Student: The target is an ArsR-family transcriptional regulator from Coprothermobacter, and an antibody Fv covers one face of it, built from helices and neighbouring strands. Here are the starting sequences.
Target: MSDYSNEQLLKDEMLVCNLADFFDIFGDTSRIKILLALHDKSLPVSSIAELTGLSASAVSHHLSLLRGRRVVKVERKGKYRVYELDDDHVSSVLKMAISHIQEVK
Starting antibody: VH: QVQLVQSGAEVKKPGASVKVSCKASGYTFTYYIMHWVRQAPGQGLEWMGTIEPYFGYPNYAQKFQGRVSMTRDTSTSTVYMELSSLRYEDTAVYYCAREMEPPPDLPDLATDFTLDYWGQGTLVTVSS VL: QSVLTQPASVSGSPGQSITISCTGTSSDVGDFNFVSWYQQHPGKAPKLMIYEVDERASGVSSRFSGSKSGNTASLTISGLQAEDEADYYCFSDLDNYSYVFGGGTKLTVL

Structure prediction before any mutation:
């Protein structure tokens, strides 16, 4: 639901910059693999590394970036951290993008 | 060897701004979130916010939203905290502190709430 | 609006054990599963002592231990020594993107 006209959105320099920065998250193959691994799942670094084929260090680095951008959140399970997508919007963006790519011949 | 070296003490008037720097060395700068914490004379520690140095994305404590700006320069491995519209109660020592990453052999260990290395502190005095 | 509550001061004699508490005061603090603890001597930057509730930082004496029960985390110092006289702070998240320190506890060694 948007309360803004397109003219108002274009004048909001901060929003436009933040929106561009948000989409940069999806412009990296490793980050996409991590986001897909977390789709409807809550996983620790080691499990994400296994599913994605990335090193645990690379996964931890990307998750730190994604948490800093509010794309993933962390939950604690005993002494261990498990990660999940922060809300439905990230998952929805991925679903729409996949749907688009799969429709293009 | 990890080091965080901060800029020197500052004296400012109410209504002015101050920009404190924190130069990191001894580790990969863009891999570690940096925190800013302040401590008024005789008081406890107060968390101000973070800067994620790869993208330069900040998160601010609600109390400082609108008055604080946290940035970084990856070419010099330096983070900055700028506090504007200074008040007498902003007199404090300002610290940068690095967020710990899990050790390689325990990649699932939770370290998000862990500040393993601290700068020496920068005294900012707000007086007329 | 979670506030982490610590006693303003605690004291003990050399060789004794003391415990410093850190208690959450809102509904959100019942979810904090780990806390980190920092020691600060006068005029110095804080030093990490305990993280992840009960993990000792590198180089920290085994006299320092951490624990948690419900919404209270505890730092215990056994075999109290004069150099343990300092301020102690707990630190935890308010949510995934913001953090808070406890009010601090001054430890005095008689």
């Amino acid at each position: 639901m948007s309360d803004y006209s397109n003219e108002q959105l274009l004048k909001d320099e901060m929003l436009v910059c933040n929106l561009a920065d948000f989409f940069d998250i999806f412009g990296d193959t490793s980050r996409i693999k991590i986001l897909l691994a977390l789709h409807d799942k809550s996983l620790p670094v080691s499990s994400i590394a296994e599913l994605t084929g990335l090193s645990a260090s690379a996964v931890s680095h990307h998750l730190s970036l994604l948490r800093g951008r509010r794309v993933v959140k962390v939950e604690r399970k005993g002494k261990y951290r498990v990660y999940e997508l922060d809300d439905d919007h990230v998952s929805s963006v991925l679903k729409m993008a996949i749907s688009h790519i799969q429709e293009v011949k | 060897q990890v080091q965080l070296v901060q800029s020197g003490a500052e004296v400012k008037k109410p209504g002015a701004s101050v920009k404190v720097s924190c130069k990191a060395s001894g580790y990969t700068f863009t891999y570690y979130i940096m925190h800013w914490v302040r401590q008024a004379p005789g008081q406890g520690l107060e968390w101000m916010g973070t800067i994620e140095p790869y993208f330069g994305y900040p998160n601010y404590a609600q109390k400082f939203q609108g008055r604080v700006s946290m940035t970084r320069d990856t070419s010099t491995s330096t983070v900055y905290m700028e506090l504007s519209s200074l008040r007498y109660e902003d007199t404090a020592v300002y610290y940068c502190a690095r967020e710990m990453e899990p050790p390689p052999d325990l990649p699932d260990l939770a370290t998000d709430f862990t500040l393993d290395y601290w700068g020496q502190g920068t005294l900012v005095t707000v007086s007329s | 609006q979670s506030v982490l509550t610590q006693p303003a001061s605690v004291s003990g004699s050399p060789g004794q054990s003391i415990t410093i508490s850190c208690t959450g005061t809102s509904s959100d603090v019942g979810d904090f599963n780990f806390v980190s603890w920092y020691q600060q001597h006068p005029g110095k930057a804080p030093k990490l002592m305990i993280y992840e509730v009960d993990e000792r930082a590198s180089g920290v004496s085994s006299r320092f231990s951490g624990s948690k029960s419900g919404n209270t985390a505890s730092l215990t110092i056994s075999g109290l020594q004069a150099e343990d006289e300092a301020d102690y702070y707990c630190f935890s998240d308010l949510d995934n993107y913001s953090y808070v320190f406890g009010g601090g506890t001054k430890l005095t060694v008689l």
What does that surface look like, and how firm is our knowledge of it?

Tutor: It is strongly basic. Target R67, R69, R70, R76, R81 and K79 stand around small greasy patches such as L65 and V74, with V45 and S46 at one edge. The heavy chain covers most of it, and the light chain takes the side around K73, R76 and K79. Every structure and every ranking we discuss is computed by a prediction model; no assay has tested any of it. Residues are counted straight along each chain, not by an antibody numbering scheme.

Student: The first variant pairs two mutations, heavy-chain Y32F in CDR-H1 and light-chain F34S in CDR-L1. Y32 has no steady contact with the target, while F34 lies against target R76. What happens?

Tutor: The pair ranks better than the start, so it becomes the current lead. S34 still touches R76, and F32 still has no steady partner. The mutations came together, so neither can claim the credit, and these contacts don't explain the gain.

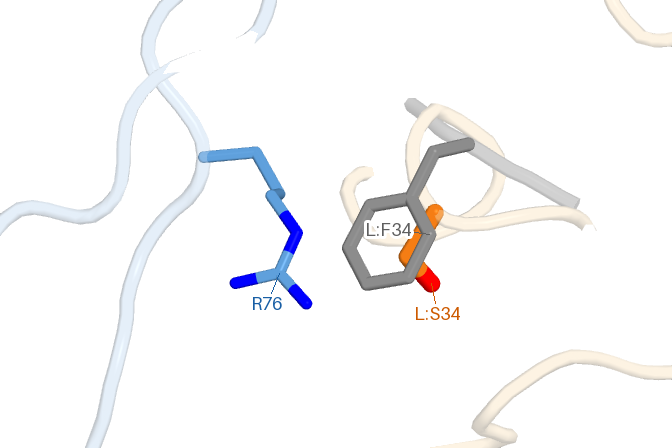
Light-chain F34S beside target R76, with the old side chain in gray, the new one in orange and the target in blue. Throughout, dashed lines are the polar contacts of just the one model drawn; only those that persist from model to model count as bonds in the text.

Student: Next is light-chain G30R, also in CDR-L1. G30 touches nothing steadily. Does an arginine there matter?

Tutor: The predicted effect is neutral, and the current lead stays. R30 only grazes target V74. A positive charge probably has little to gain beside a greasy residue on a basic surface.

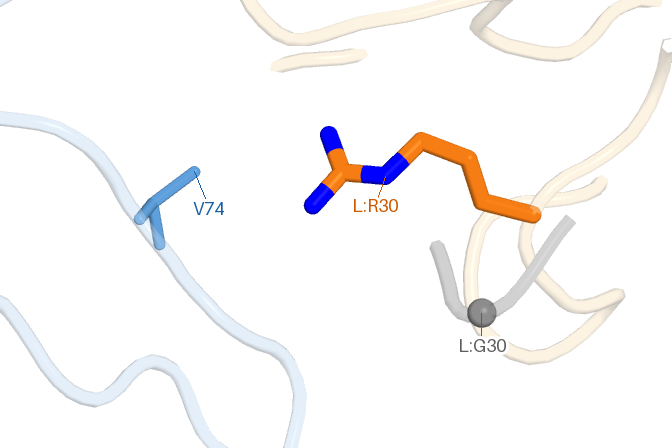
Light-chain G30R near target V74.

Student: Heavy-chain A110L comes next, in CDR-H3. A110 sits against target R76 and R81, and its backbone hydrogen-bonds with the backbone of K79. What does a larger side chain do?

Tutor: A110L is predicted to improve binding and is carried forward. L110 keeps R76 and R81 and adds V74, although the backbone bond to K79 goes. The likely reason is that a bigger greasy side chain covers more of this patch than alanine can.

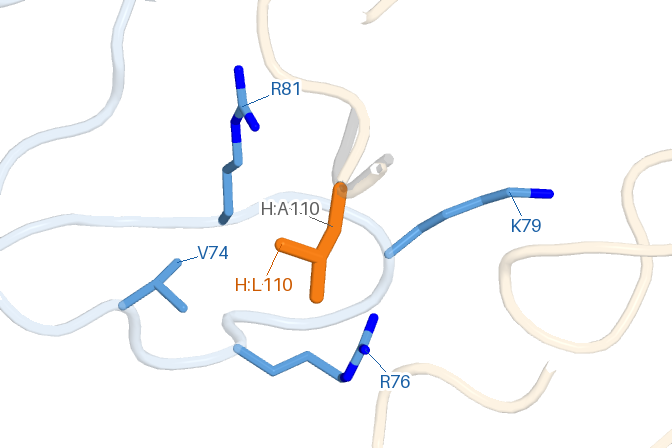
Heavy-chain A110L among target V74, R76, K79 and R81.

Student: Then two mutations together: heavy-chain E52S in CDR-H2 and light-chain Y97W in CDR-L3. E52 rests on target L65 and G68. Y97 covers R67 and R70, and hydrogen-bonds to D86 and to the backbone of V72. How does the pair fare?

Tutor: It ranks far worse, so the current lead stands. S52 has no steady contact, and W97 keeps only R70, without either hydrogen bond. Lost polar contacts may contribute, but the pair can't tell us which mutation does more harm.

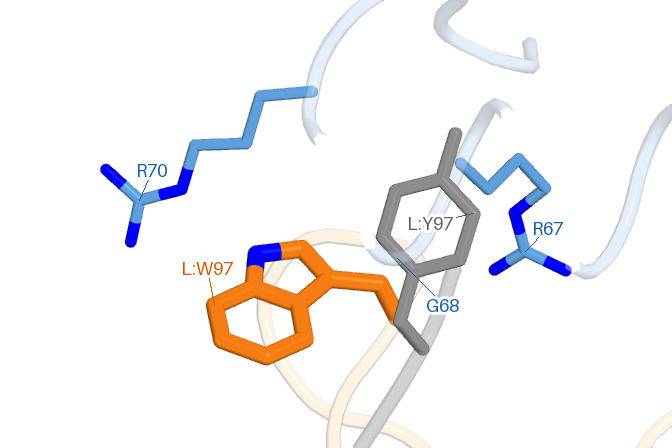
Light-chain Y97W near target R67, G68 and R70, with the old binder laid onto the new pose.

Student: Another pair: heavy-chain D112P in CDR-H3 and light-chain N33W in CDR-L1. D112 forms salt bridges with target R67 and R81 and a hydrogen bond to Y83. N33 hydrogen-bonds to R76 through its backbone. Can proline and tryptophan stand in?

Tutor: The pair is expected to hurt binding badly, and it is dropped. P112 touches only R81, and W33 hardly reaches R76. Proline has no charge with which to answer two arginines, which probably matters, though the share due to N33W remains unknown.

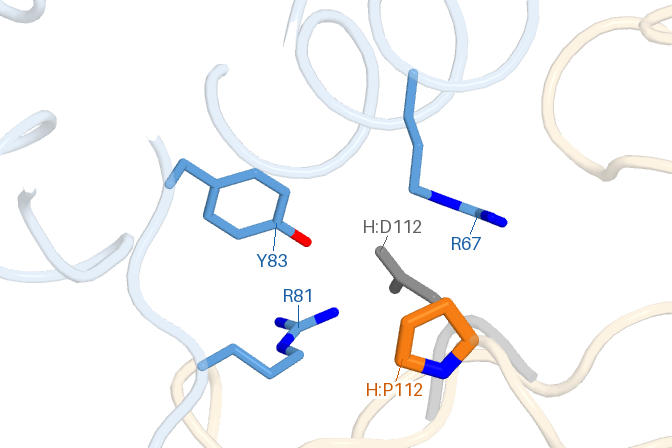
Heavy-chain D112P near target R67, R81 and Y83.

Student: Back to position 110, now with heavy-chain L110W. L110 lies against target V74, R76 and R81. Would an even larger side chain do more?

Tutor: L110W ranks lower than the current lead, which stays. W110 still reaches all three residues, and its backbone bonds with that of K79, so local contacts don't explain the drop. The antibody does shift on the target, and heavy-chain E52 loses its contact with L65; tryptophan's bulk may be the cause.

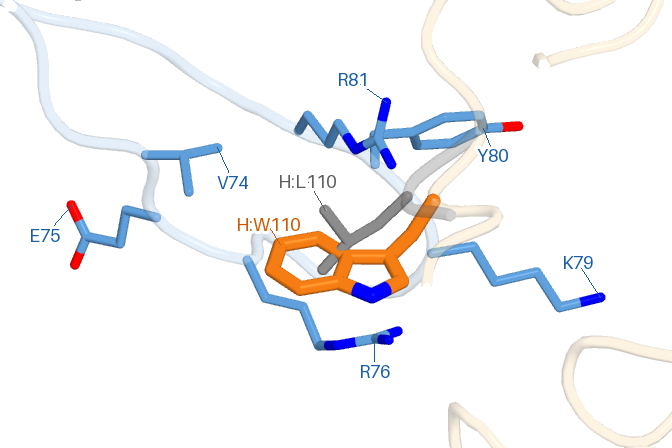
Heavy-chain L110W among target V74, E75, R76, K79, Y80 and R81.

Student: Heavy-chain E52H puts a histidine where E52 meets target L65 and G68. This time the position changes alone. What do the predictions say?

Tutor: The predicted effect is strongly negative, and the current lead is unchanged. H52 keeps L65 and even gains a hydrogen bond to S64, so the number of partners isn't the issue. A plausible reason is the loss of glutamate's negative charge on such a basic surface, which would also fit the poor result of the pair containing E52S.

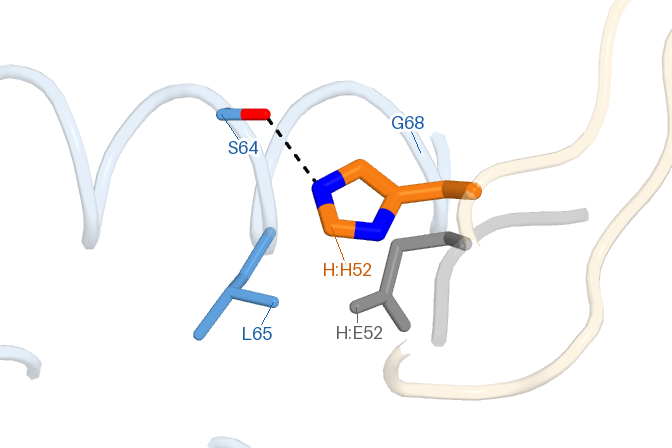
Heavy-chain E52H near target S64, L65 and G68.

Student: Heavy-chain L110K swaps the leucine touching target V74, R76 and R81 for a long, charged side chain. Does length alone suffice?

Tutor: No. L110K is predicted to impair binding severely, and it is not kept. K110 holds on to R81 alone, losing V74 and R76. Lysine is positive, as are the arginines around it, so repulsion is the likely reason.

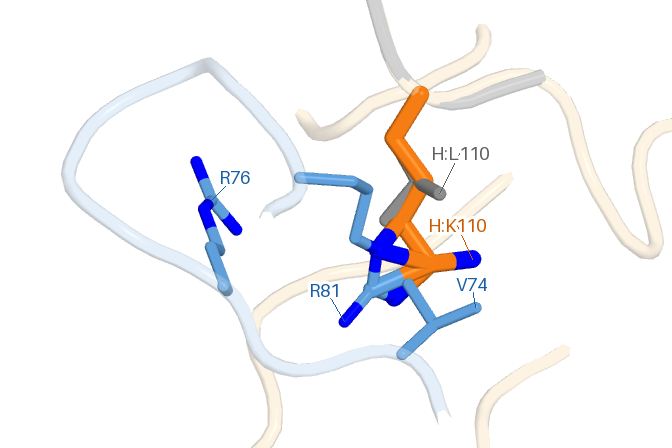
Heavy-chain L110K near target V74, R76 and R81.

Student: Now G30R returns on the light chain, joined by heavy-chain D116A at the end of CDR-H3. Neither G30 nor D116 has a steady target contact. Does the combination change anything?

Tutor: It ranks higher, and both mutations enter the current lead. Neither new residue gains a steady contact, so the contacts leave the result unexplained. G30R was neutral alone in an earlier lead, which hints that D116A matters, but D116A was never tried by itself.

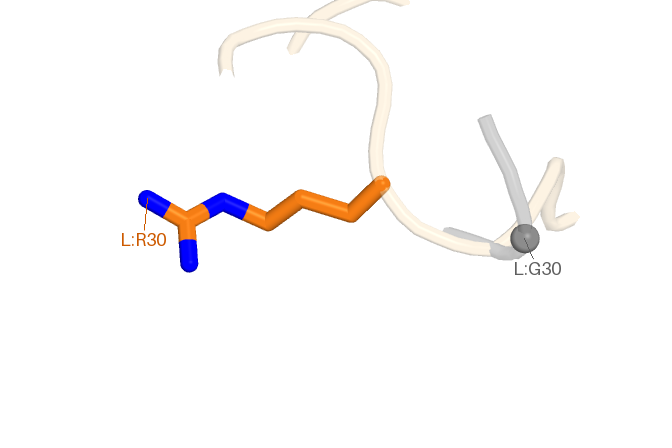
Light-chain G30R in the double variant, with the old binder laid onto the new pose and no target residue close enough to be drawn.

Student: Next come heavy-chain F32H and L110A together. F32 only skims target H61, while L110 now rests on V74 and R81. What follows?

Tutor: The pair ranks worse, and the current lead holds. H32 has no steady contact, and A110 loses V74 while keeping R81. The smaller side chain probably covers less of the greasy patch, in line with the earlier gain from A110L, but F32H may also contribute.

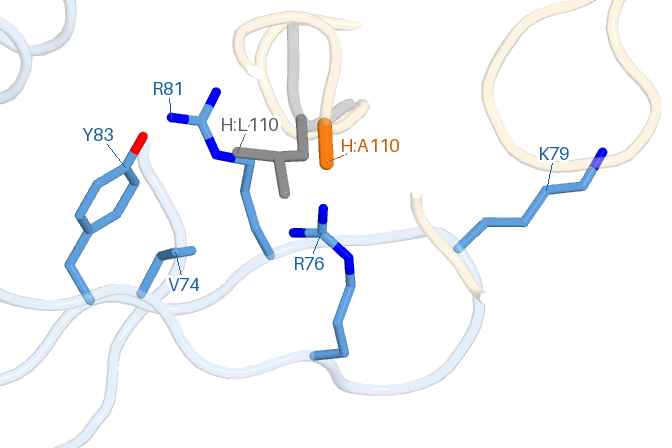
Heavy-chain L110A near target V74, R76, K79, R81 and Y83.

Student: Heavy-chain L106N changes a CDR-H3 residue with no steady target contact. Is such a position free to vary?

Tutor: Apparently not: L106N is expected to hurt binding, so L106 stays. N106 makes no steady contact either, and the contacts don't say why it ranks lower. Swapping a greasy residue for a polar one might disturb the loop itself, but that is only a guess.

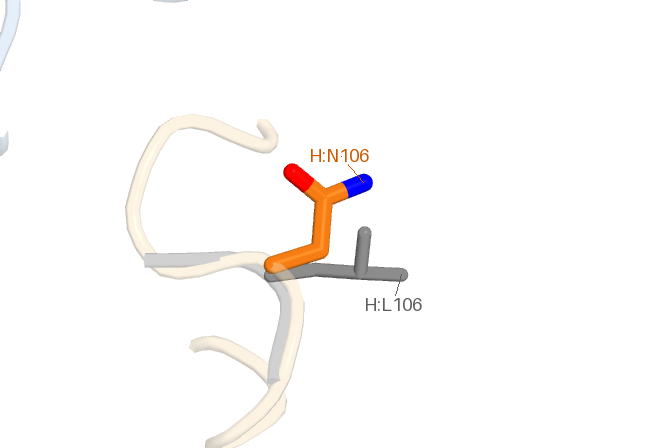
Heavy-chain L106N, with no target residue close enough to be drawn.

Student: Heavy-chain D108A removes a busy CDR-H3 side chain. D108 hydrogen-bonds to the side chain of target S46 and to the backbone of V45 and S46. How much rests on it?

Tutor: A great deal, by prediction: D108A ranks far worse and is set aside. A108 merely brushes R81, and all those hydrogen bonds vanish. Light-chain R30 gains a salt bridge with E75, yet that doesn't make up the loss. Alanine simply has no polar group to replace the aspartate's.

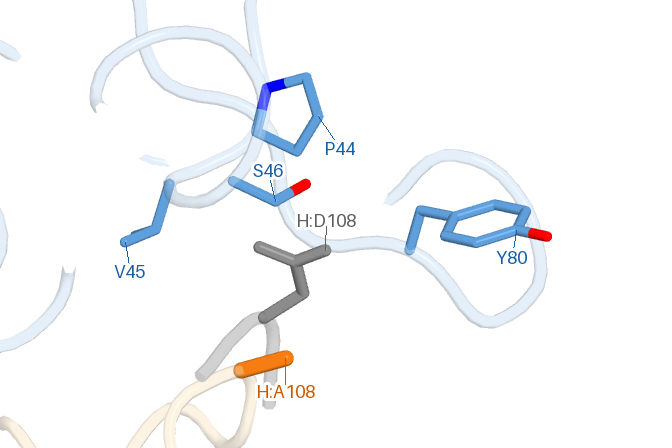
Heavy-chain D108A near target P44, V45, S46 and Y80.

Student: Heavy-chain T114V is another CDR-H3 mutation at a residue without steady target contact. Which way does it go?

Tutor: T114V is predicted to improve binding and joins the current lead. V114 touches nothing steadily, while contacts elsewhere are both gained and lost: heavy-chain F55 reaches I25, but light-chain N96 gives up its bond to the backbone of V74. No clear reason emerges.

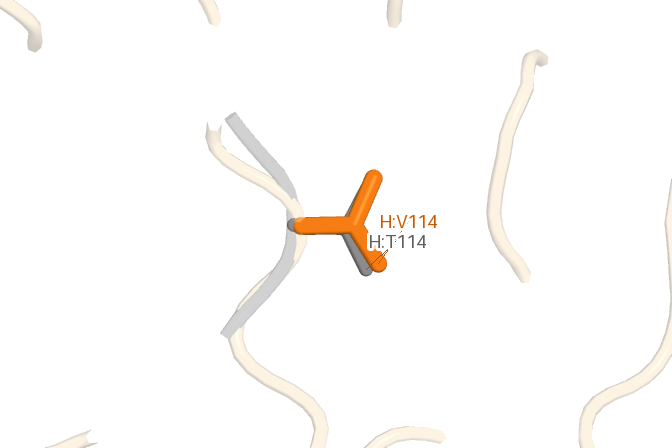
Heavy-chain T114V, with no target residue close enough to be drawn.

Student: Finally, heavy-chain D108Y and L110F together. D108 holds V45 and S46 as before and also meets Y80 and R81; L110 covers V74 and R81. Can two aromatics do these jobs?

Tutor: The pair ranks far below the current lead, which stays. F110 keeps V74 and R81 and adds R76, but Y108 only grazes Y80, and the hydrogen bonds to V45 and S46 are gone. Losing the aspartate is the likelier problem, given D108A, though L110F was not tested alone.

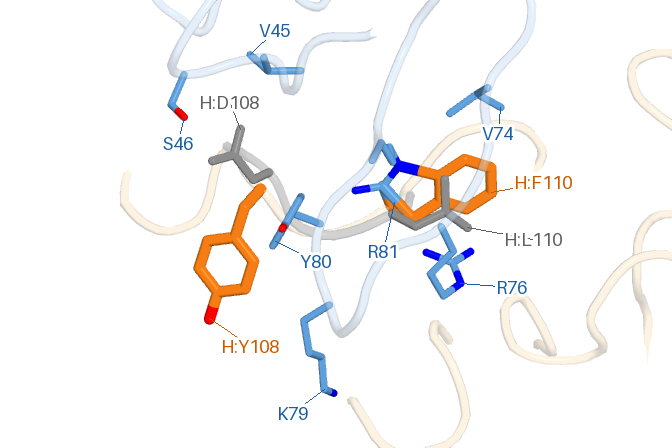
Heavy-chain D108Y and L110F among target V45, S46, V74, R76, K79, Y80 and R81.

Student: So which design ends up best?

Tutor: The one carrying heavy-chain Y32F, A110L, T114V and D116A with light-chain F34S and G30R. It ranks far better than the start, and the model is confident of its predicted interface.
Final antibody: VH: QVQLVQSGAEVKKPGASVKVSCKASGYTFTYFIMHWVRQAPGQGLEWMGTIEPYFGYPNYAQKFQGRVSMTRDTSTSTVYMELSSLRYEDTAVYYCAREMEPPPDLPDLLTDFVLAYWGQGTLVTVSS VL: QSVLTQPASVSGSPGQSITISCTGTSSDVRDFNSVSWYQQHPGKAPKLMIYEVDERASGVSSRFSGSKSGNTASLTISGLQAEDEADYYCFSDLDNYSYVFGGGTKLTVL

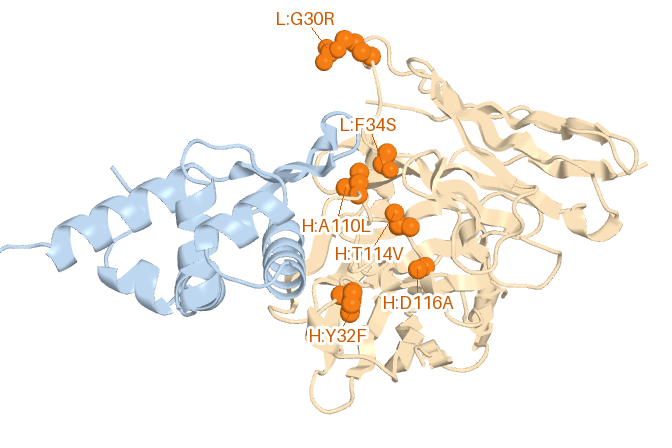
The whole final complex, with the target in pale blue, the binder in pale orange and the side chains that differ from the start as orange spheres.

Student: What does this target want from a binder?

Tutor: The predictions favor acidic side chains facing its basic surface. Heavy-chain D108 is the clearest case: it holds V45 and S46, and both variants that replace it rank far worse. Heavy-chain E52 should stay acidic, since histidine alone fails there. D112, bridging R67 and R81, also looks valuable, though it was only changed alongside N33W. Light-chain Y97 looks worth keeping for its hydrogen bonds, with the same doubt because E52S came with Y97W.

At heavy-chain 110, the predictions favor a mid-sized greasy residue. Leucine beats alanine, tryptophan and especially lysine, while phenylalanine remains unresolved. Avoid adding positive charge there, beside R76 and R81. And don't treat residues without contacts as free: L106N hurts and T114V helps, for reasons the contacts don't reveal.